# Editing a nanobody against a Clostridium DUF4325 protein

The target, a DUF4325 domain-containing protein from Clostridium (possibly one domain of it): MKEVKVRDLIGSELKNEDAIILKGLIAENLQNKIVLDFEDTKTIPGTFFASLLTDLISTKTREYIASNVVVKNLSNESDFKRVLLGTSMC

The starting nanobody: QVQLVESGGGLVQPGGSLRLSCAASGSIFPFDLMGWYRQAPGEQRESVASMTASGTPNYADSVKGRFTISRDNAKNTVALQMNSLKPEDTAVYYCHAIELSYYSGTIYWGQGTQVTVSS

Predicted complex (target, then binder):
């Protein structure tokens, strides 16, 4: 299991383009589980989570990603979970 | 000590091409990710392109279709082929490399190379 402090890699203000960094790191470490620590980052737009997760979901199941990606210290964790789990739960 | 050295920047006309290169020293293992940021005067850095150790590329929407990232893991180098350059691509381009361990991640930066797209 690898833990990554997002601020140290990308900075405190994440733009949608920065998803290309995390997307790659998640894909390479998905089978080993990865923890994304958002301590000291600004509020992250939902479009960032869409940019981050859409391709991963198309190649893996939502359940597989949810089991292997953990977020910490994310002020809008509900937005992350909504994108990851989708409305298919309804 | 890990050091990243960029090369290949310069002045080019709109529609032109440049190839940026970045050589990393001080590491015996391939980095988990290598890539490029750029920063224009008065703006924040923005991610341009990345490539994982396994060779998976990702691009920002603004450069997709025009830029191509490549890596040579044996030489610990990353390159960015920039085609169809626009004035909006004018920036300092920074190479970066990410090394993940079990409980941490470290990012390394180059000094930057200037790319200017102007008639």
């Amino acid at each position: 299991m690898k833990e990554v402090k997002v601020r140290d890699l990308i900075g405190s203000e994440l733009k949608n383009e920065d998803a290309i960094i995390l997307k790659g790191l998640i894909a390479e470490n998905l089978q080993n589980k990865i923890v994304l620590d958002f301590e000291d980052t600004k509020t992250i737009p939902g479009t960032f989570f869409a940019s981050l997760l859409t391709d991963l979901i198309s190649t893996k199941t939502r359940e597989y990603i949810a089991s292997n990606v953990v977020v910490k210290n994310l002020s809008n964790e509900s937005d992350f979970k909504r994108v990851l789990l989708g409305t298919s739960m309804c | 000590q890990v050091q990243l050295v960029e090369s290949g920047g310069g002045l080019v006309q709109p529609g032109g091409s440049l190839r940026l290169s970045c050589a990393a020293s001080g590491s015996i293992f391939p980095f988990d990710l290598m890539g490029w940021y750029r920063q224009a005067p008065g703006e924040q850095r923005e991610s341009v392109a990345s490539m994982t150790a396994s060779g998976t590329p990702n691009y920002a929407d603004s450069v997709k279709g025009r830029f191509t990232i490549s890596r040579d893991n044996a030489k610990n180098t990353v390159a960015l082929q920039m085609n169809s350059l626009k004035p909006e691509d004018t920036a300092v381009y920074y190479c970066h490399a990410i090394e993940l361990s079990y409980y941490s991640g470290t990012i390394y930066w180059g000094q930057g190379t200037q790319v200017t797209v102007s008639s």

The target's site centered on a helical surface bearing nonpolar Ile20, Ile21, Gly24 and Leu25, flanked by Glu17, Lys23 and Glu28. Nearby lay its helical Leu9, a strand running from Lys2 to Val4, and a loop carrying Glu13 and Lys15. The nanobody met these with its framework and its three binding loops, CDR1 to CDR3.

All structures and binding effects described here were predicted by computer, not measured in a laboratory. Numbering is sequential along each chain and follows no antibody scheme. Each mutant was built on the best design so far, the current lead, and its edits were kept only if it took over that role.

## Mutant 1

With leucine in place of Thr56, threonine in place of Asn58 and threonine in place of Tyr102, the nanobody came out far behind in the prediction. Asn58 had packed on target Ile20, and Tyr102 had made a backbone hydrogen bond with target Glu3. No reliable pose emerged to show what replaced these contacts.

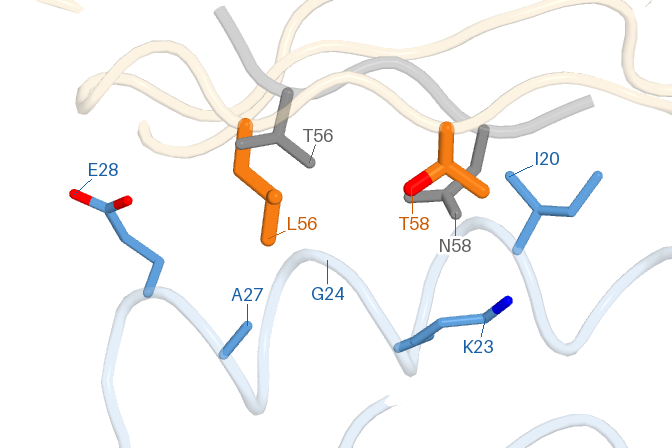
Threonine in place of Asn58 and leucine in place of Thr56 near target Ile20 and Glu28, with old side chains gray, new ones orange and target residues blue. Only one of the repeated predictions is pictured each time, with dashes for its possible hydrogen bonds; the text goes by what most predictions agree on, which may be fewer bonds.

## Mutant 2

Glycine in place of Thr52, asparagine in place of Tyr59 and threonine in place of Ser104 left computed binding about level. Glycine gave up Thr52's packing on target Gly24 and Glu28 and its hydrogen bond to Glu28, while the other two positions stayed peripheral. Those contacts were apparently dispensable in this combination.

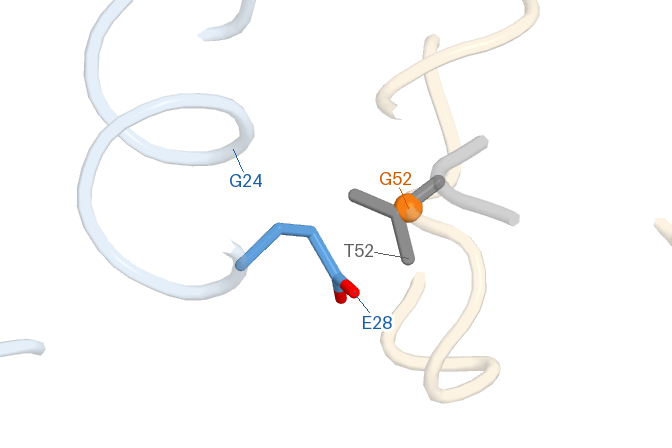
Glycine in place of Thr52, beside target Gly24 and Glu28.

## Mutant 3

Tryptophan in place of Ser101 and tyrosine in place of Ile107, both in CDR3, sent computed binding sharply down. Ser101 had only grazed target Lys2, whereas Ile107 had packed on target Leu9. Either ring may have been too bulky, but the complex could not be modelled confidently.

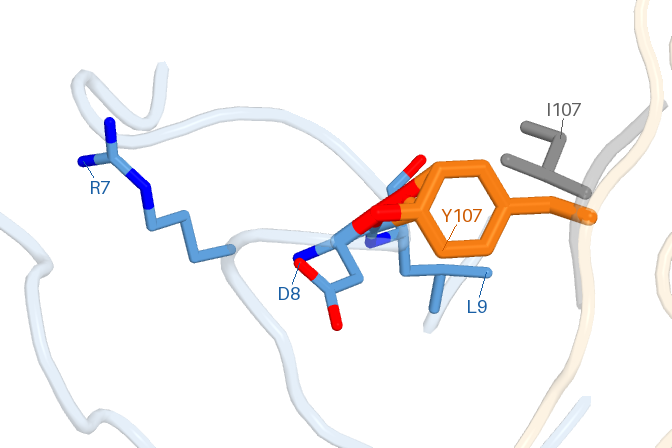
Tyrosine in place of Ile107, beside target Asp8 and Leu9.

## Mutant 4

Tyrosine in place of Asn58, arginine in place of Glu99 and glutamine in place of Tyr102 gave a design superior by the score. Where Asn58 had packed only on target Ile20, the CDR2 tyrosine also covered Lys23 and Gly24. Glycine leaves a helix surface open for a flat ring, which plausibly helped, though the edits were not separated. Arg99 made no lasting contact, and Gln102 kept the backbone bond to target Glu3. This became the current lead.

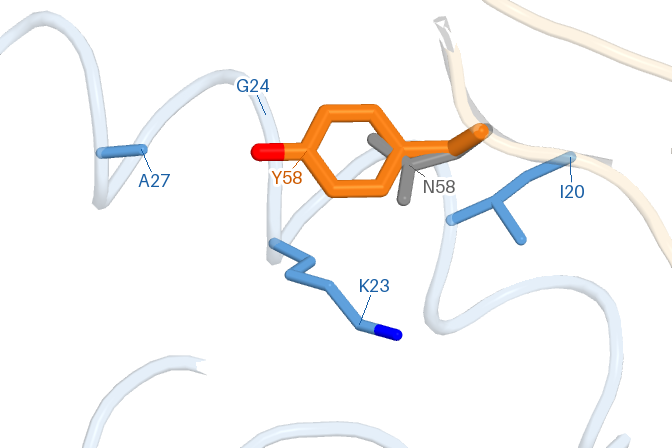
Tyrosine in place of Asn58, beside target Ile20, Lys23 and Gly24.

## Mutant 5

A design with arginine in place of Tyr59, arginine in place of Ser101 and phenylalanine in place of Ile107 was far inferior by the score. Its pose was uncertain. Of the three old residues, only Ile107 had packed on the target, at Leu9, and a second setback with a ring there suggested limited room.

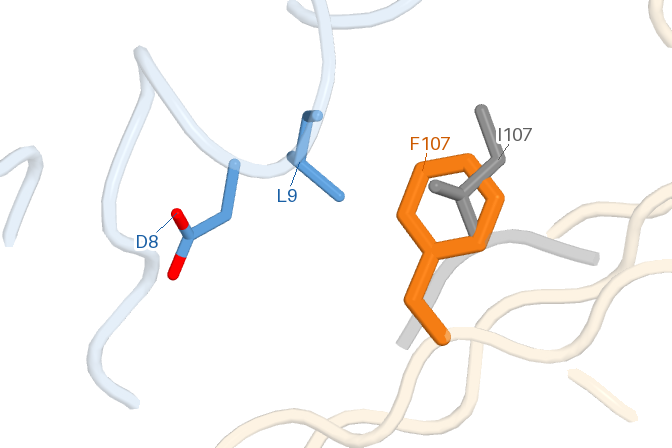
Phenylalanine in place of Ile107, beside target Asp8 and Leu9.

## Mutant 6

Computed binding went down with aspartate in place of each of Ile28, Tyr58 and Gln102. Asp58 still touched target Ile20 and formed a salt bridge with Lys23, but it left Gly24 uncovered and sat near the like-charged target Asp55. The new ion pair seemingly did not repay those costs. Contacts at the other two positions were unchanged.

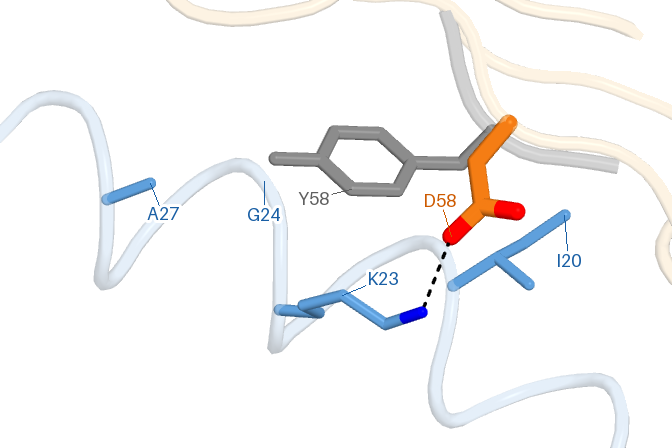
Aspartate in place of Tyr58, beside target Ile20, Lys23 and Gly24.

## Mutant 7

Glutamine in place of Leu33, threonine in place of Ser50 and lysine in place of Thr56 came out ahead in the prediction. In CDR1, Gln33 retained leucine's packing on target Gly24 and Leu25 and added hydrogen bonds to the backbone of Ile21 and Leu25. Thr50, with its extra methyl group, traded a hydrogen bond to target Ile20's backbone for packing on Ile20 and Ile21. Either change could have improved the fit, while Lys56 had no steady partner in this model. All three passed into the current lead.

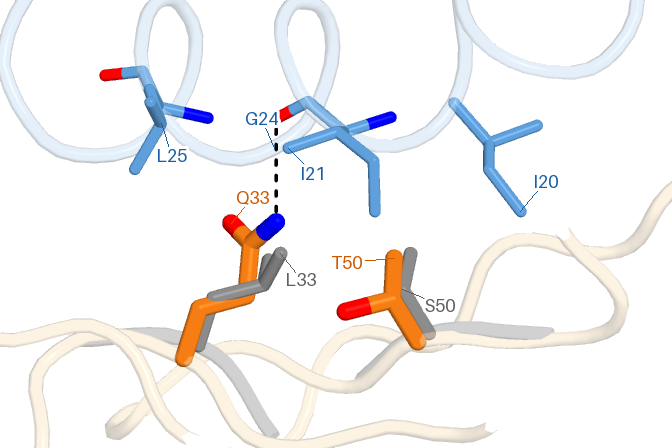
Glutamine in place of Leu33 and threonine in place of Ser50, beside target Ile20, Ile21, Gly24 and Leu25.

## Mutant 8

With alanine in place of Gln33, glutamate in place of Thr52 and tyrosine in place of Gly105, computed binding fell steeply. No dependable pose was found, but each edit carried a chemical risk. Alanine could not make glutamine's side-chain hydrogen bonds, glutamate brought negative charge toward target Glu28, and tyrosine added bulk where glycine had skimmed target Glu3, Asp8 and Leu9.

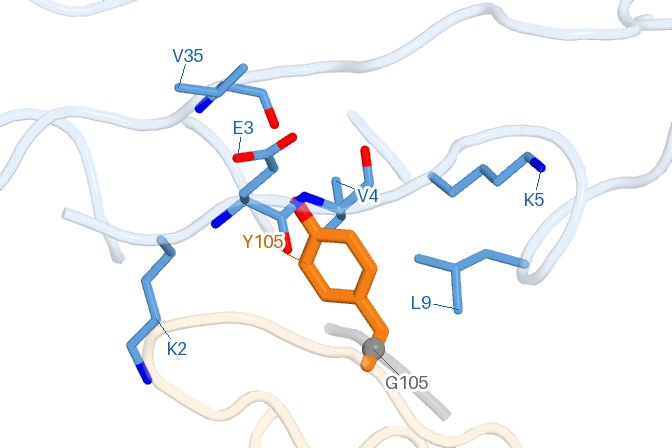
Tyrosine in place of Gly105, overlaid on the earlier design's pose near target Glu3 and Leu9.

## Mutant 9

Asparagine in place of Gln33, arginine in place of Ser54 and arginine in place of Tyr59 put the nanobody far behind in the prediction. It docked differently. Asn33 lost glutamine's hold on target Ile21, Gly24 and Leu25, and Arg54 paired with target Glu17, whereas serine had bonded to Glu28. That salt bridge belonged to a rearranged interface and did not show that arginine suited the original one.

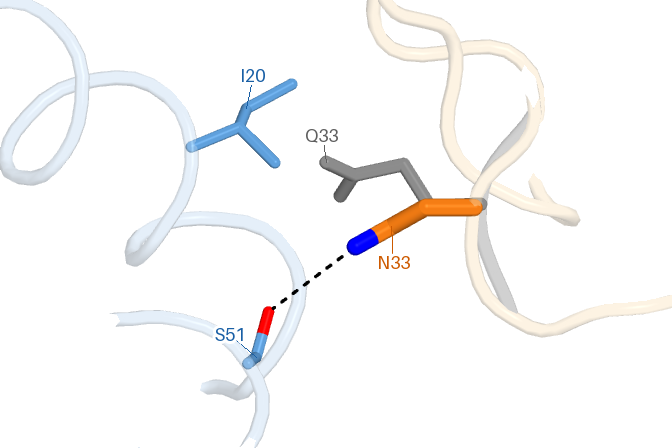
Asparagine in place of Gln33 near target Ile20 and Ser51, with the earlier binder overlaid on the mutant's pose.

## Mutant 10

Isoleucine in place of Thr106 and alanine in place of Ile107 raised computed binding. The small alanine still packed on target Leu9, which position 106 continued merely to brush. Elsewhere, framework Gln44 gained a hydrogen bond to the backbone of target Glu13 and packing on Glu13 and Lys15, while CDR3's Leu100 lost target Val4. Less bulk at 107 may have let the nanobody settle differently, although neither edit was tried alone. The pair joined the current lead.

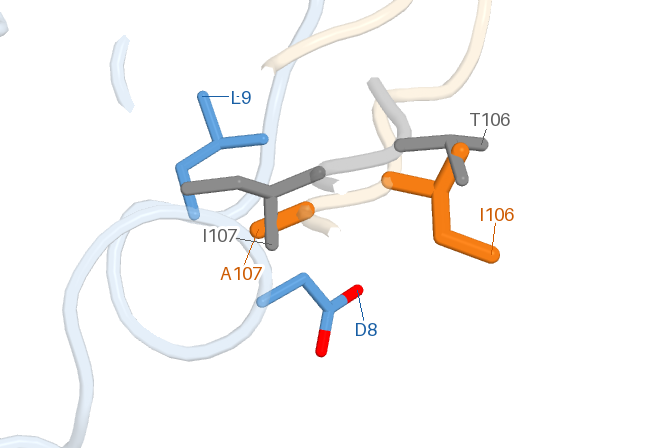
Isoleucine in place of Thr106 and alanine in place of Ile107, beside target Asp8 and Leu9.

## Mutant 11

The combination of asparagine in place of Gln33, histidine in place of Tyr103 and phenylalanine in place of Ala107 proved far inferior by the score. The shorter Asn33 bonded to target Ile21's backbone but no longer to Leu25's, and it stopped packing on Gly24. Phe107 packed on target Leu9, yet framework Gln44 lost its bond to target Glu13 and its packing on Lys15. Contacts regained at target Lys2, Val4 and Leu25 apparently did not compensate.

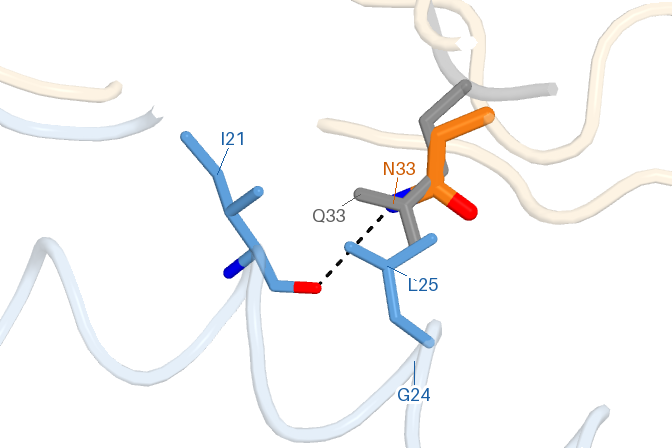
Asparagine in place of Gln33, beside target Ile21, Gly24 and Leu25.

## Mutant 12

Computed binding dropped heavily with asparagine in place of Thr50, histidine in place of Tyr58 and aspartate in place of Ala107. All three edits put more polar groups against nonpolar target surface, at Ile20, Ile21 and Leu9. Burying such groups is costly, but without a trustworthy pose this explanation remained an inference.

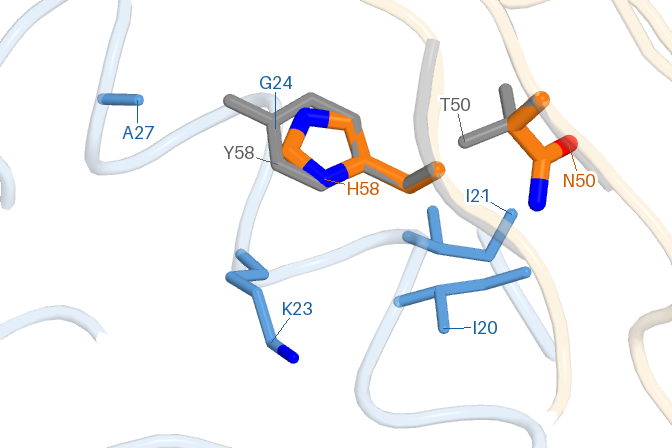
Asparagine in place of Thr50 and histidine in place of Tyr58, overlaid on the earlier design's pose near target Ile20, Ile21 and Gly24.

## Mutant 13

Alanine in place of Ser54, phenylalanine in place of Ile98 and tryptophan in place of Gln102 came out far behind in the prediction. The edits removed the hydroxyl that had bonded to target Glu28 and enlarged the CDR3 residues meeting target Leu9 and Glu3. The model was too uncertain to show which mattered.

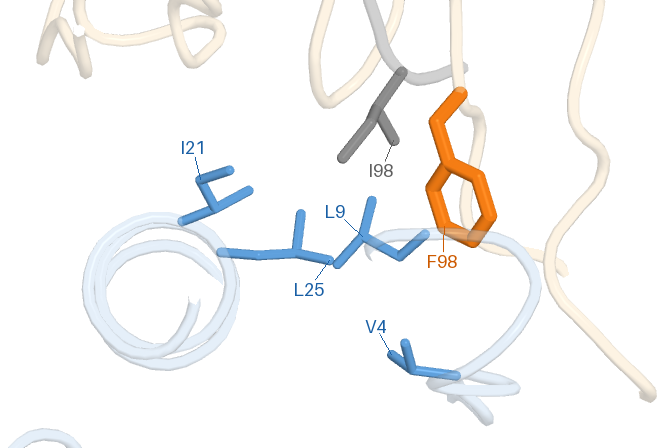
Phenylalanine in place of Ile98, among target Val4, Leu9, Ile21 and Leu25.

## Mutant 14

With threonine in place of Tyr58, glutamate in place of Ser101 and lysine in place of Gln102, the design was greatly inferior by the score. Thr58 reached target Ile20 but not Lys23 or Gly24, and the binder's Gln33 lost part of its hold on the same helix. Since the CDR3 edits kept their contacts, the missing ring was a plausible cause.

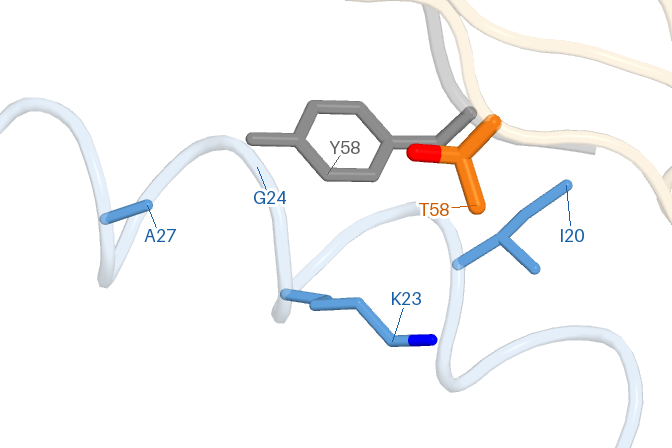
Threonine in place of Tyr58, beside target Ile20, Lys23 and Gly24.

## Mutant 15

Asparagine in place of Thr52 and leucine in place of Tyr59 lowered computed binding by a wide margin, with no convincing pose. Thr52 had met target Gly24 and Glu28, and Tyr59 had scarcely touched the target. Because glycine at 52 had been tolerated in mutant 2, lost contacts alone were a poor explanation.

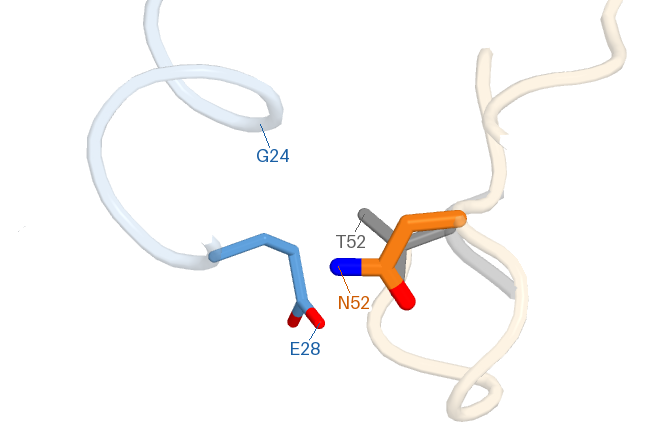
Asparagine in place of Thr52, overlaid on the earlier design's pose near target Gly24 and Glu28.

## Mutant 16

The nanobody came out behind in the prediction with isoleucine in place of Thr50 and glycine in place of Ser54. Though larger, Ile50 packed only on target Ile20 and lost Ile21, while the binder's Gln33 stopped packing on target Gly24 and Leu25. Gly54 forfeited the hydrogen bond to target Glu28. Crowding, the lost bond or both could have been responsible.

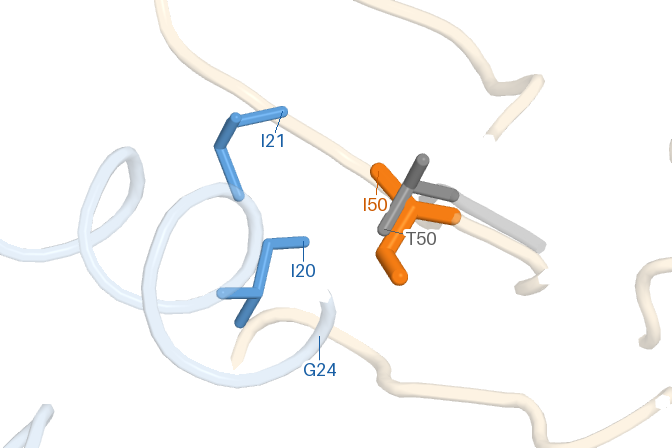
Isoleucine in place of Thr50, beside target Ile20, Ile21 and Gly24.

## Mutant 17

Serine in place of Thr52, phenylalanine in place of Tyr58 and arginine in place of His96 made a design far inferior by the score. Phe58 matched tyrosine's packing, and Ser52 held target Glu28 but lost Gly24. Arg96 kept histidine's bond to the backbone of target Leu9 but lost its packing on Ile21. The binder's Gln33 and Gln44 also lost hydrogen bonds, though other contacts formed. These shifts did not clearly explain so large a drop.

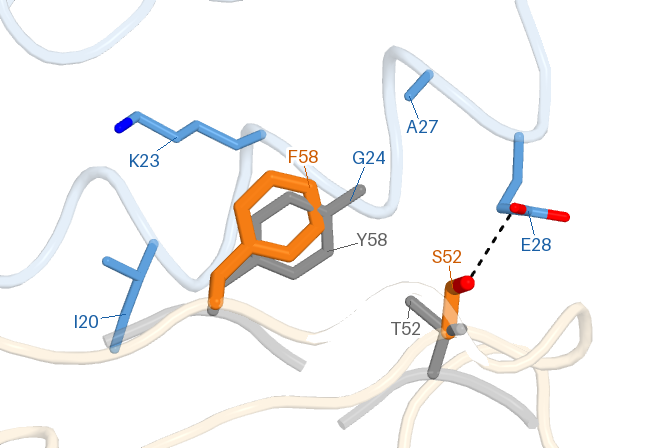
Serine in place of Thr52 and phenylalanine in place of Tyr58, beside target Ile20, Lys23, Gly24 and Glu28.

## Mutant 18

Isoleucine in place of Thr52, arginine in place of Tyr58 and tryptophan in place of Tyr103 drove computed binding far down. The pose was unresolved. Isoleucine offered no hydroxyl to target Glu28, and arginine replaced a packing ring with positive charge beside target Lys23, a possible source of repulsion.

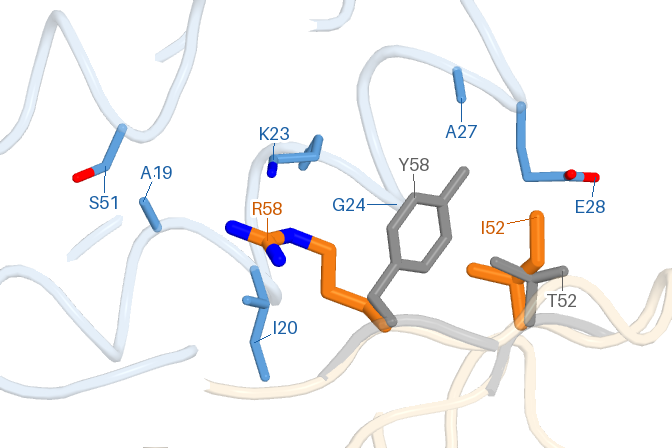
Isoleucine in place of Thr52 and arginine in place of Tyr58, overlaid on the earlier design's pose near target Lys23, Gly24 and Glu28.

## Mutant 19

With lysine in place of Tyr58, alanine in place of Ser101 and proline in place of Ser104, the mutant fell far behind in the prediction. Lysine, too, put positive charge near target Lys23. Proline lacks a backbone NH and may have disrupted Ser104's backbone bond with target Glu3. No reliable pose was available to check either idea.

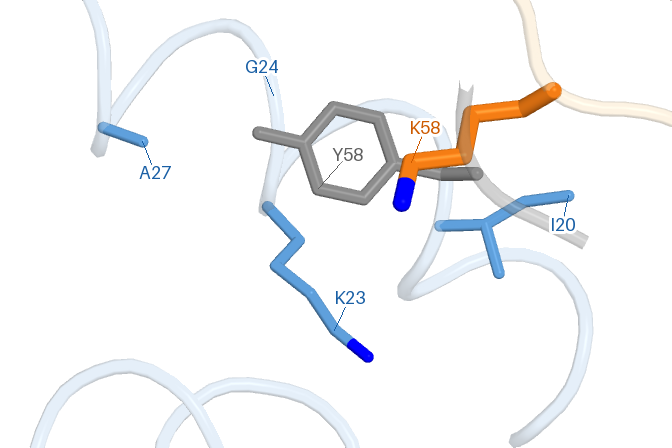
Lysine in place of Tyr58, beside target Ile20, Lys23 and Gly24.

## What the predictions favored

The best design was mutant 10, which also carried the edits of mutants 4 and 7. It came out far ahead of the start in the prediction, with a moderately confident interface.

Its sequence: QVQLVESGGGLVQPGGSLRLSCAASGSIFPFDQMGWYRQAPGEQRESVATMTASGKPYYADSVKGRFTISRDNAKNTVALQMNSLKPEDTAVYYCHAIRLSQYSGIAYWGQGTQVTVSS

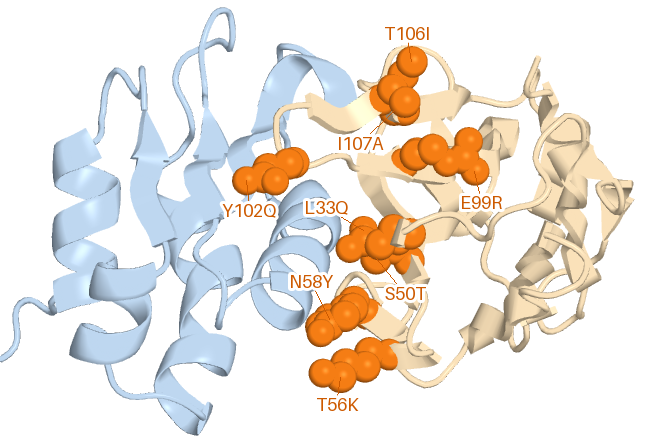
The final complex, with the target pale blue, the nanobody pale orange and side chains that differ from the start as orange spheres.

Because edits came in groups, each preference was an inference. On the target's central helix, the predictions favored tyrosine at binder position 58 to cover Ile20, Lys23 and Gly24, glutamine at 33 to reach the backbone of Ile21 and Leu25, and a compact threonine at 50 against Ile20 and Ile21. The binder's Thr52 and Ser54 offered hydroxyls to target Glu28, which also formed a salt bridge with Lys56 in the final model.

In CDR3, the favored arrangement set His96, Ile98 and a small Ala107 against target Leu9, and Leu100 against target Lys2 and Leu25. Positions 102 and 104 bonded to target Glu3 through their backbones. Framework Tyr37, Gln44, Glu46 and Ser47 extended the interface from target Ile21 to the loop bearing Glu13 and Lys15.

The predictions argued against rings or a negative charge at binder position 107, shorter side chains at 33, and small or charged replacements for the tyrosine at 58.